Student: The target is a kinesin light chain from leotiomyceta, possibly just one domain: METRKRVLGEEHPSTLTSMNNLAFTWKGQGRDADALRLMNQCLELLMKVLGMSHPNTVSALTTLLQWSGVDLESLSSMVGDASTTRNE

The starting minibinder is: SDDDEEFRERARELLKAAVKILKKGEAKGEVEVNGIKYNVEIAIRADKTIIIVTLTFTEVEDPANTIVIELRFLFPDDNGSLVEVEIPIRLKQ

Modelled complex:
Amino acid sequence: METRKRVLGEEHPSTLTSMNNLAFTWKGQGRDADALRLMNQCLELLMKVLGMSHPNTVSALTTLLQWSGVDLESLSSMVGDASTTRNE
Amino acid sequence: SDDDEEFRERARELLKAAVKILKKGEAKGEVEVNGIKYNVEIAIRADKTIIIVTLTFTEVEDPANTIVIELRFLFPDDNGSLVEVEIPIRLKQ
């Protein structure tokens, strides 16, 4: 185990991997609120460091949505919400 | 009427297929609906408590045909809890 992440700062990709791994560990321990908070922080940093379309950023978002109770498989049934149509 | 329903069904199938790309943690991929192939690009942006996911479907054989599905997730809690999902659909010509 190297300590390079202290030298390179908290936004280095290996530091973000450590945050992601810790969030999953907390989730597995039943610390749901802590895991959500850390994953949300991880997503914010991923967007800044790796960009909005980076696979790791997308993966963190997907994880956050699933932990928040979003059923990704059922999103398609929400297409055609009447709120997208206005008659004036 | 029939055109609106056909468009909604196509959008539902495109989104359903793109969810598989999202679950893999990928930002790009290819999907096929009713024999038509699309390139898919996924982009994420945030504005305070709103996370916006844009899925852009570009028809492989006719790139002028582009469909954009935008997912909006409202997270008013600091814990990332979801309270609202909107799925506006835009057809880019």
């Amino acid at each position: 185990m190297e300590t390079r992440k202290r030298v390179l700062g908290e936004e280095h990709p290996s530091t973000l991997t450590s945050m992601n791994n810790l969030a999953f560990t907390w989730k597995g321990q039943g610390r749901d609120a802590d895991a959500l908070r850390l994953m949300n922080q991880c997503l914010e940093l991923l967007m800044k460091v790796l960009g909005m379309s980076h696979p790791n950023t997308v993966s963190a978002l997907t994880t956050l949505l699933q932990w928040s109770g979003v059923d990704l498989e059922s999103l398609s049934s929400m297409v055609g919400d009447a709120s997208t149509t206005r008659n004036e | 009427s029939d055109d609106d329903e056909e468009f909604r069904e196509r959008a539902r199938e495109l989104l359903k297929a793109a969810v598989k790309i999202l679950k893999k943690g990928e930002a790009k991929g290819e999907v096929e609906v009713n024999g038509i192939k699309y390139n898919v690009e996924i982009a994420i942006r945030a504005d305070k408590t709103i996370i916006i996911v844009t899925l852009t479907f570009t028809e492989v054989e006719d790139p002028a045909n582009t469909i954009v599905i935008e997912l909006r997730f409202l997270f008013p809690d600091d814990n990332g809890s979801l309270v609202e999902v909107e799925i506006p659909i835009r057809l880019k010509q």

Where do they meet?

Tutor: On a mostly helical surface. The binder's first helix lies against target L72, L75 and V79, while its second strand hydrogen-bonds to the target loop at M52 and S53. All structures and binding changes here are computed, not measured.

Student: Binder V85, in strand 5, rests against target M78. Is V85I a gain, a loss or a wash?

Tutor: A predicted gain, so it stays. Isoleucine keeps M78, reaches target V70 and pairs backbones with T84. Its extra carbon probably improves the hydrophobic fit.

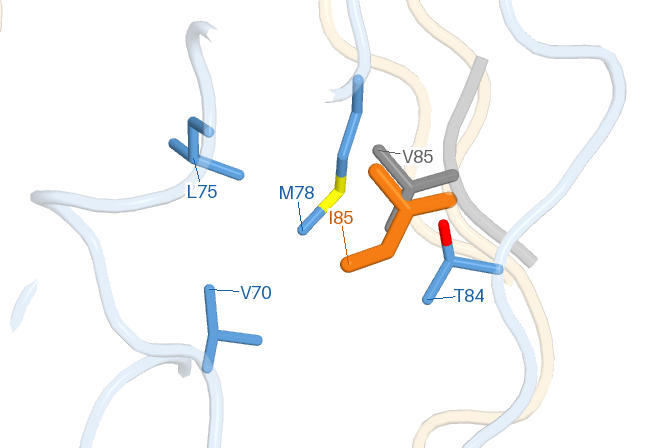
V85I beside target V70, L75, M78 and T84, with the old side chain gray, the new orange and target residues blue. Dashes in these pictures mark polar contacts in a single prediction; the text goes by what most predictions agree on, which may be fewer bonds.

Student: Binder I44 pairs backbones with target M52 and touches T57, V58 and L61; binder I51, in strand 3, touches target L43. How would affinity compare with I44V and I51Y?

Tutor: Higher in the prediction, and both carry forward. Valine gives up only T57. Tyrosine hydrogen-bonds to target N40 and E44 and contacts L43, M47, L61 and L64. Its ring and hydroxyl seem suited to this mixed patch, though the two substitutions aren't separated here.

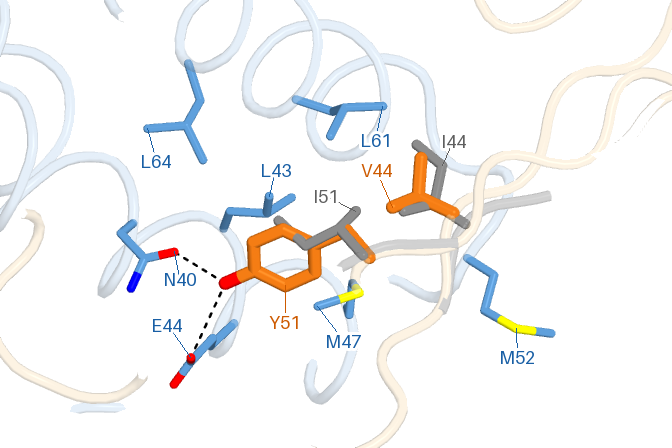
I44V and I51Y near target N40, E44, M47 and L61.

Student: In a binder loop, D78 grazes target R37 and G80 grazes target L36. D78A with G80L: good idea or bad?

Tutor: Good: predicted affinity rises, and both are kept. The pose shifts, with alanine against target L36 and R37. Leucine covers target L64 and L65, with a backbone hydrogen bond to S68. Added nonpolar contact may explain the pair's gain.

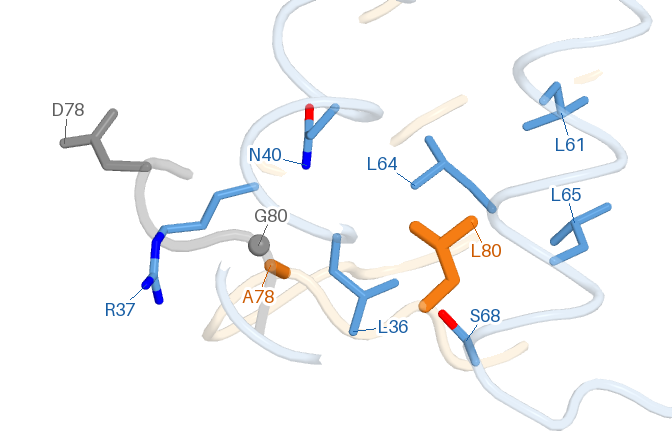
D78A and G80L near target L36, R37, L64, L65 and S68, with the old binder overlaid on the new pose.

Student: Binder loop residue P88 has no stable target contact. Does P88Q improve on the best design so far?

Tutor: No, predicted binding is roughly equal, so it isn't kept. Glutamine only brushes target S83, probably too little to matter.

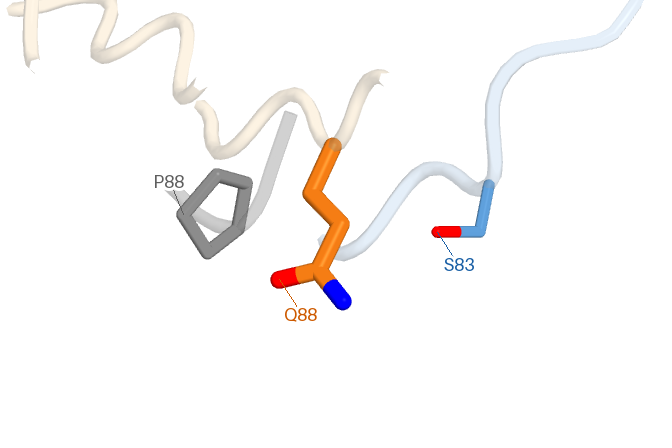
P88Q near target S83, with the old binder overlaid on the new pose.

Student: Binder A27, in a loop, touches target S53 and V58; binder V44 now touches target M47, V58 and L61; binder S81 has no steady partner. Would A27P, V44I and S81R be a gain or a loss?

Tutor: Neither, as modelled, and none is adopted. Proline meets target H54, P55 and V58, isoleucine adds T57, and arginine finds no partner. Binder I85 loses target M78, possibly offsetting the additions.

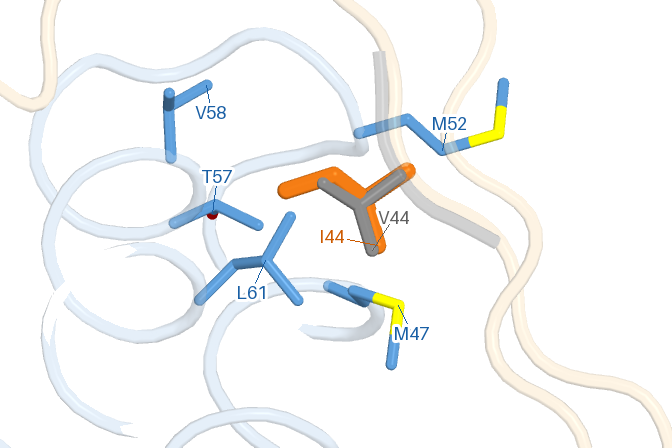
V44I among target M47, M52, T57, V58 and L61.

Student: Binder R12, in the first helix, touches target S76 and V79; binder F73, in strand 4, touches target L65; binder L80 covers target L64 and L65. R12Y, F73W and L80Y: gain, loss or wash?

Tutor: A large predicted loss, so all are dropped. The pose shifts: binder Y12 meets target M78, tryptophan adds target V70, and binder Y80 has no stable contact. Three bulky rings may be too much to accommodate, but no single one can be blamed.

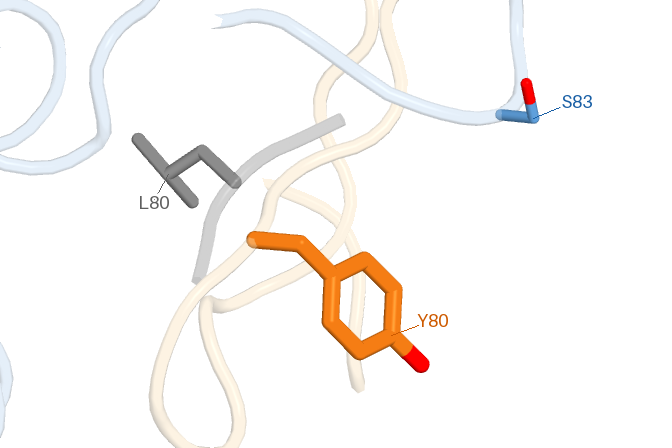
L80Y and target S83, with the old binder overlaid on the new pose.

Student: Binder R8, in the same helix, lies against target G80. How would a variant differing only by R8K compare?

Tutor: Expected affinity is comparable, so arginine stays. Lysine merely skims target V79 and G80, suggesting this contact contributes little.

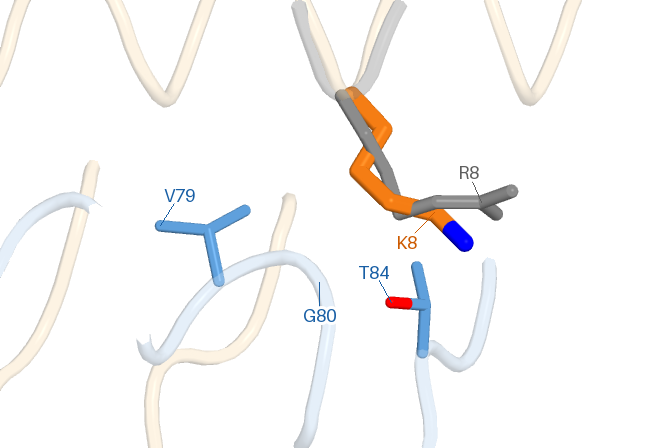
R8K near target V79, G80 and T84.

Student: Binder Y51 hydrogen-bonds to target N40 and E44 and touches L43 and M47. Is reverting it with Y51I a good idea?

Tutor: A bad one: predicted binding drops, so tyrosine stays. Isoleucine scarcely reaches target L43 and L61, and its side chain cannot hydrogen-bond. This isolates tyrosine's value, probably a combination of reach and polarity.

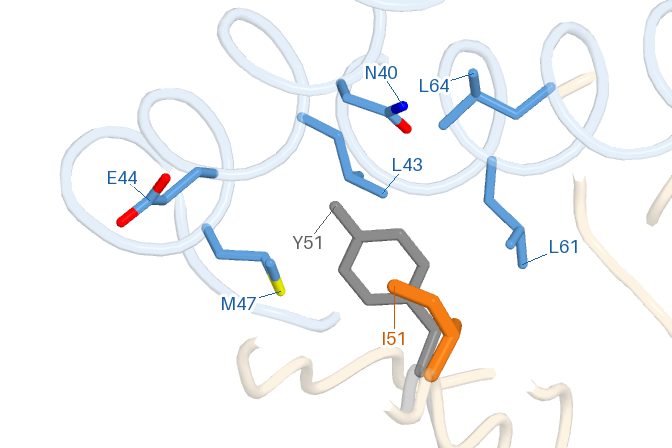
Y51I near target N40, L43, E44 and L61.

Student: Binder R12 contacts target S76 and V79, while binder L71, in strand 4, grazes target L75. Are R12V and L71F an improvement?

Tutor: No, they are predicted to be about level, and neither is kept. Valine retains only V79, while phenylalanine settles against L75. The changes may cancel, or both may be minor.

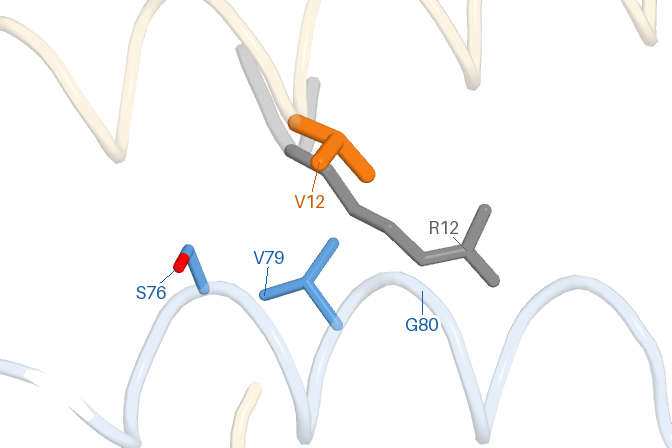
R12V near target S76, V79 and G80.

Student: Binder Y51 bonds to target N40 and E44, binder A78 touches target L36 and R37, and binder L82, in strand 5, touches target M78. Would Y51H, A78V and L82F help or hurt?

Tutor: Neither, by prediction, so the best design so far stands. In a shifted pose, histidine bonds to N40 and touches target L43 and L61, valine grazes R37, and phenylalanine has no steady partner. A polar ring may partly stand in for tyrosine.

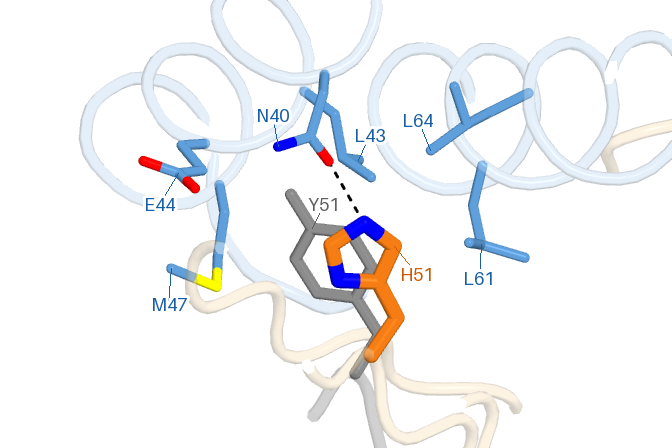
Y51H near target N40, L43, E44 and L61.

Student: Binder V44 sits against target M47, V58 and L61. A quick check on V44L: gain, loss or wash?

Tutor: A computed loss, so valine stays. Leucine keeps the backbone bond to target M52 but loses V58, and the pose shifts. Valine and isoleucine both branch next to the backbone, a shape that favors strands and probably fits here better.

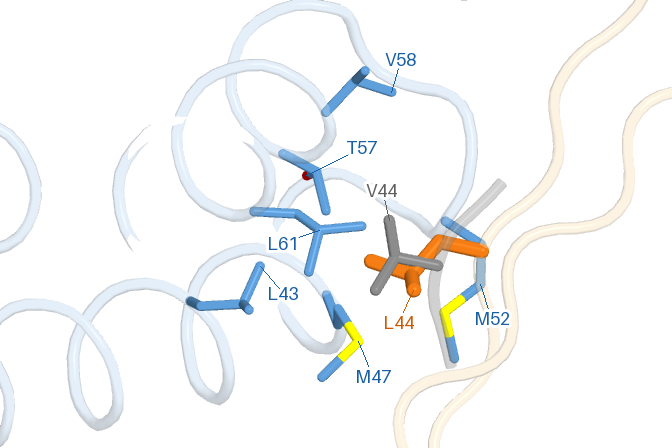
V44L among target M47, M52, V58 and L61.

Student: Binder K23, in the first helix, touches target L72 and forms a salt bridge with E73. What would K23R do to affinity?

Tutor: It is predicted to be roughly unchanged, and lysine stays. Arginine makes both interactions, as suits another long, positive side chain.

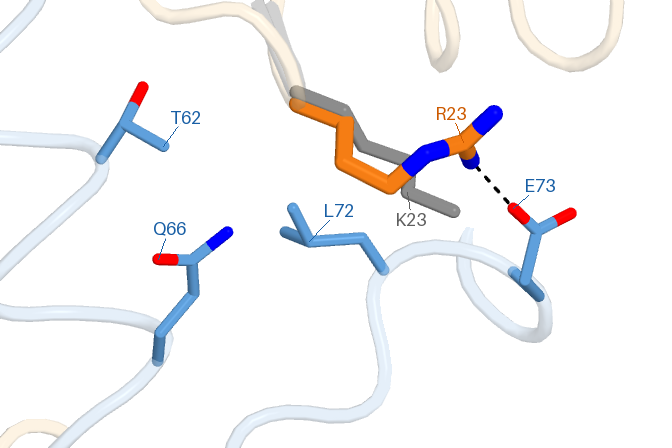
K23R near target L72 and E73.

Student: Take that same lysine, plus binder L71, grazing target L75, and binder I85, on target M78. K23A, L71F and I85V: good idea or bad?

Tutor: Neither, really. Modelled binding holds steady, and none carries forward. Alanine loses the salt bridge but makes a backbone hydrogen bond to target Q66; phenylalanine presses on L75, and valine keeps M78. The bridge seems dispensable, at least in this combination.

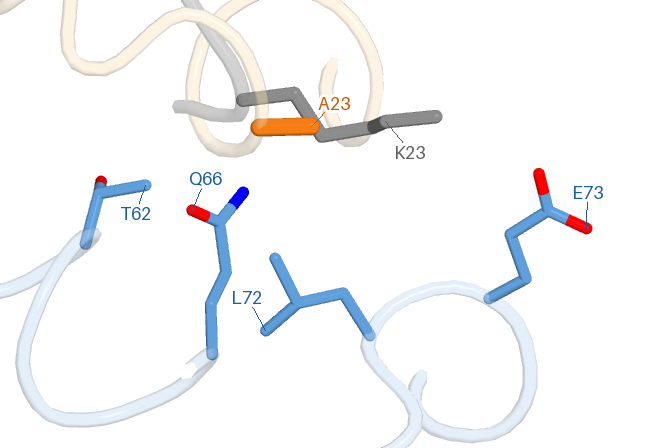
K23A near target Q66, L72 and E73.

Student: In the binder's strands, A43 touches target M52 and V53 touches target L61; binder L80 covers target L64 and L65. Do A43L, V53M and L80Y improve things?

Tutor: No, the prediction is about even, so they are set aside. The pose shifts, leucine adds target S53, methionine keeps L61, and tyrosine again lacks a stable contact. The contacts don't explain why that is tolerated, but L80Y evidently needn't cause a large loss.

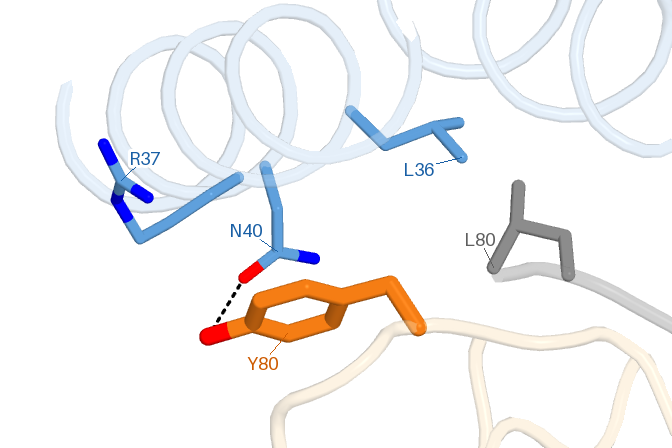
L80Y and target L36, R37 and N40, with the old binder overlaid on the new pose.

Student: Binder F73 leans on target L65. Would F73L be a gain or a loss?

Tutor: Neither is predicted, and phenylalanine stays. Leucine still reaches L65, so a ring seems unnecessary.

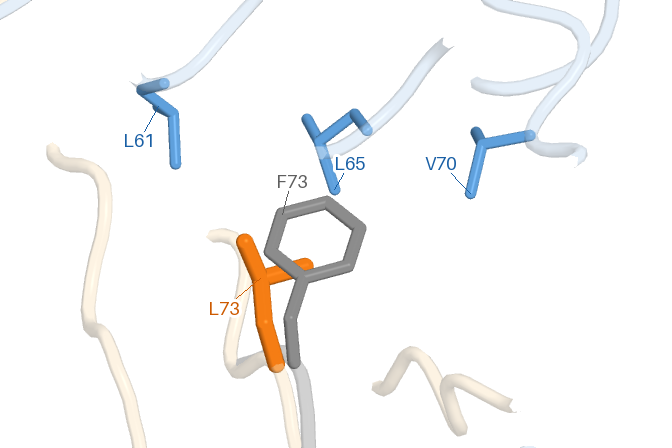
F73L near target L61, L65 and V70.

Student: In the binder's loops, A27 touches target S53 and V58, F75 grazes target N40 and E44, and I87 touches target V79. A27P, F75Y and I87V: gain, loss or wash?

Tutor: A predicted gain, and all three are kept. Proline lies against target P55 and V58, and valine only brushes V79. The new tyrosine hydrogen-bonds to E44, taking over from binder Y51, while binder G25 pairs backbones with target S59. The hydroxyl or a stiffer loop may help, though neither is isolated, and proline also appears in an earlier neutral variant.

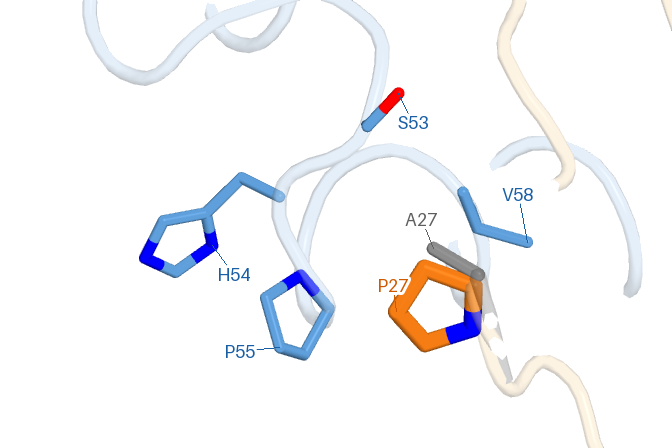
A27P near target S53, H54, P55 and V58.

Student: Binder loop residue I89 now has no steady target contact. How would I89A compare with the best design so far?

Tutor: Predicted affinity is similar, so isoleucine stays. Alanine has no stable contact either, which is probably why.

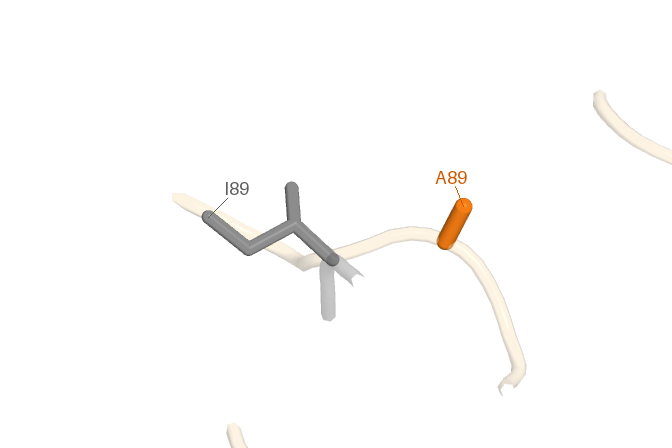
I89A, with no target residue close enough to draw.

Student: Which design comes out best overall?

Tutor: The one with A27P, I44V, I51Y, F75Y, D78A, G80L, V85I and I87V. It is predicted to bind far better than the start, with a confidently modelled interface: SDDDEEFRERARELLKAAVKILKKGEPKGEVEVNGIKYNVEIAVRADKTIYIVTLTFTEVEDPANTIVIELRFLYPDANLSLVEIEVPIRLKQ

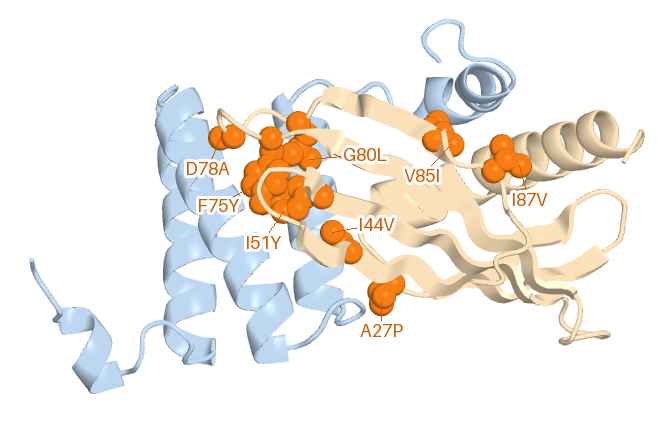
The final complex, with the target pale blue, the binder pale orange and side chains that differ from the start as orange spheres.

Student: So what does this target want from a binder?

Tutor: The predictions favor broad hydrophobic contact, with hydrogen bonds to target N40 and E44 and backbone pairing at M52 and S59. Single substitutions give the clearest evidence: tyrosine beats isoleucine at binder position 51, valine beats leucine at 44, and isoleucine beats valine at 85, although valine there is tolerated in one combination.

Binder A78 and L80, facing target L36, L64 and L65, are supported only as a pair, and binder P27, Y75 and V87 only as a group. Binder L15, V19 and L22 supply hydrophobic contact from the helix but are never varied, while positions 8, 12, 23 and 73 accept some alternatives.

The predictions argue against leucine at binder position 44, against replacing the polar ring at 51 with a shorter nonpolar side chain, and against installing bulky aromatics at 12, 73 and 80 together.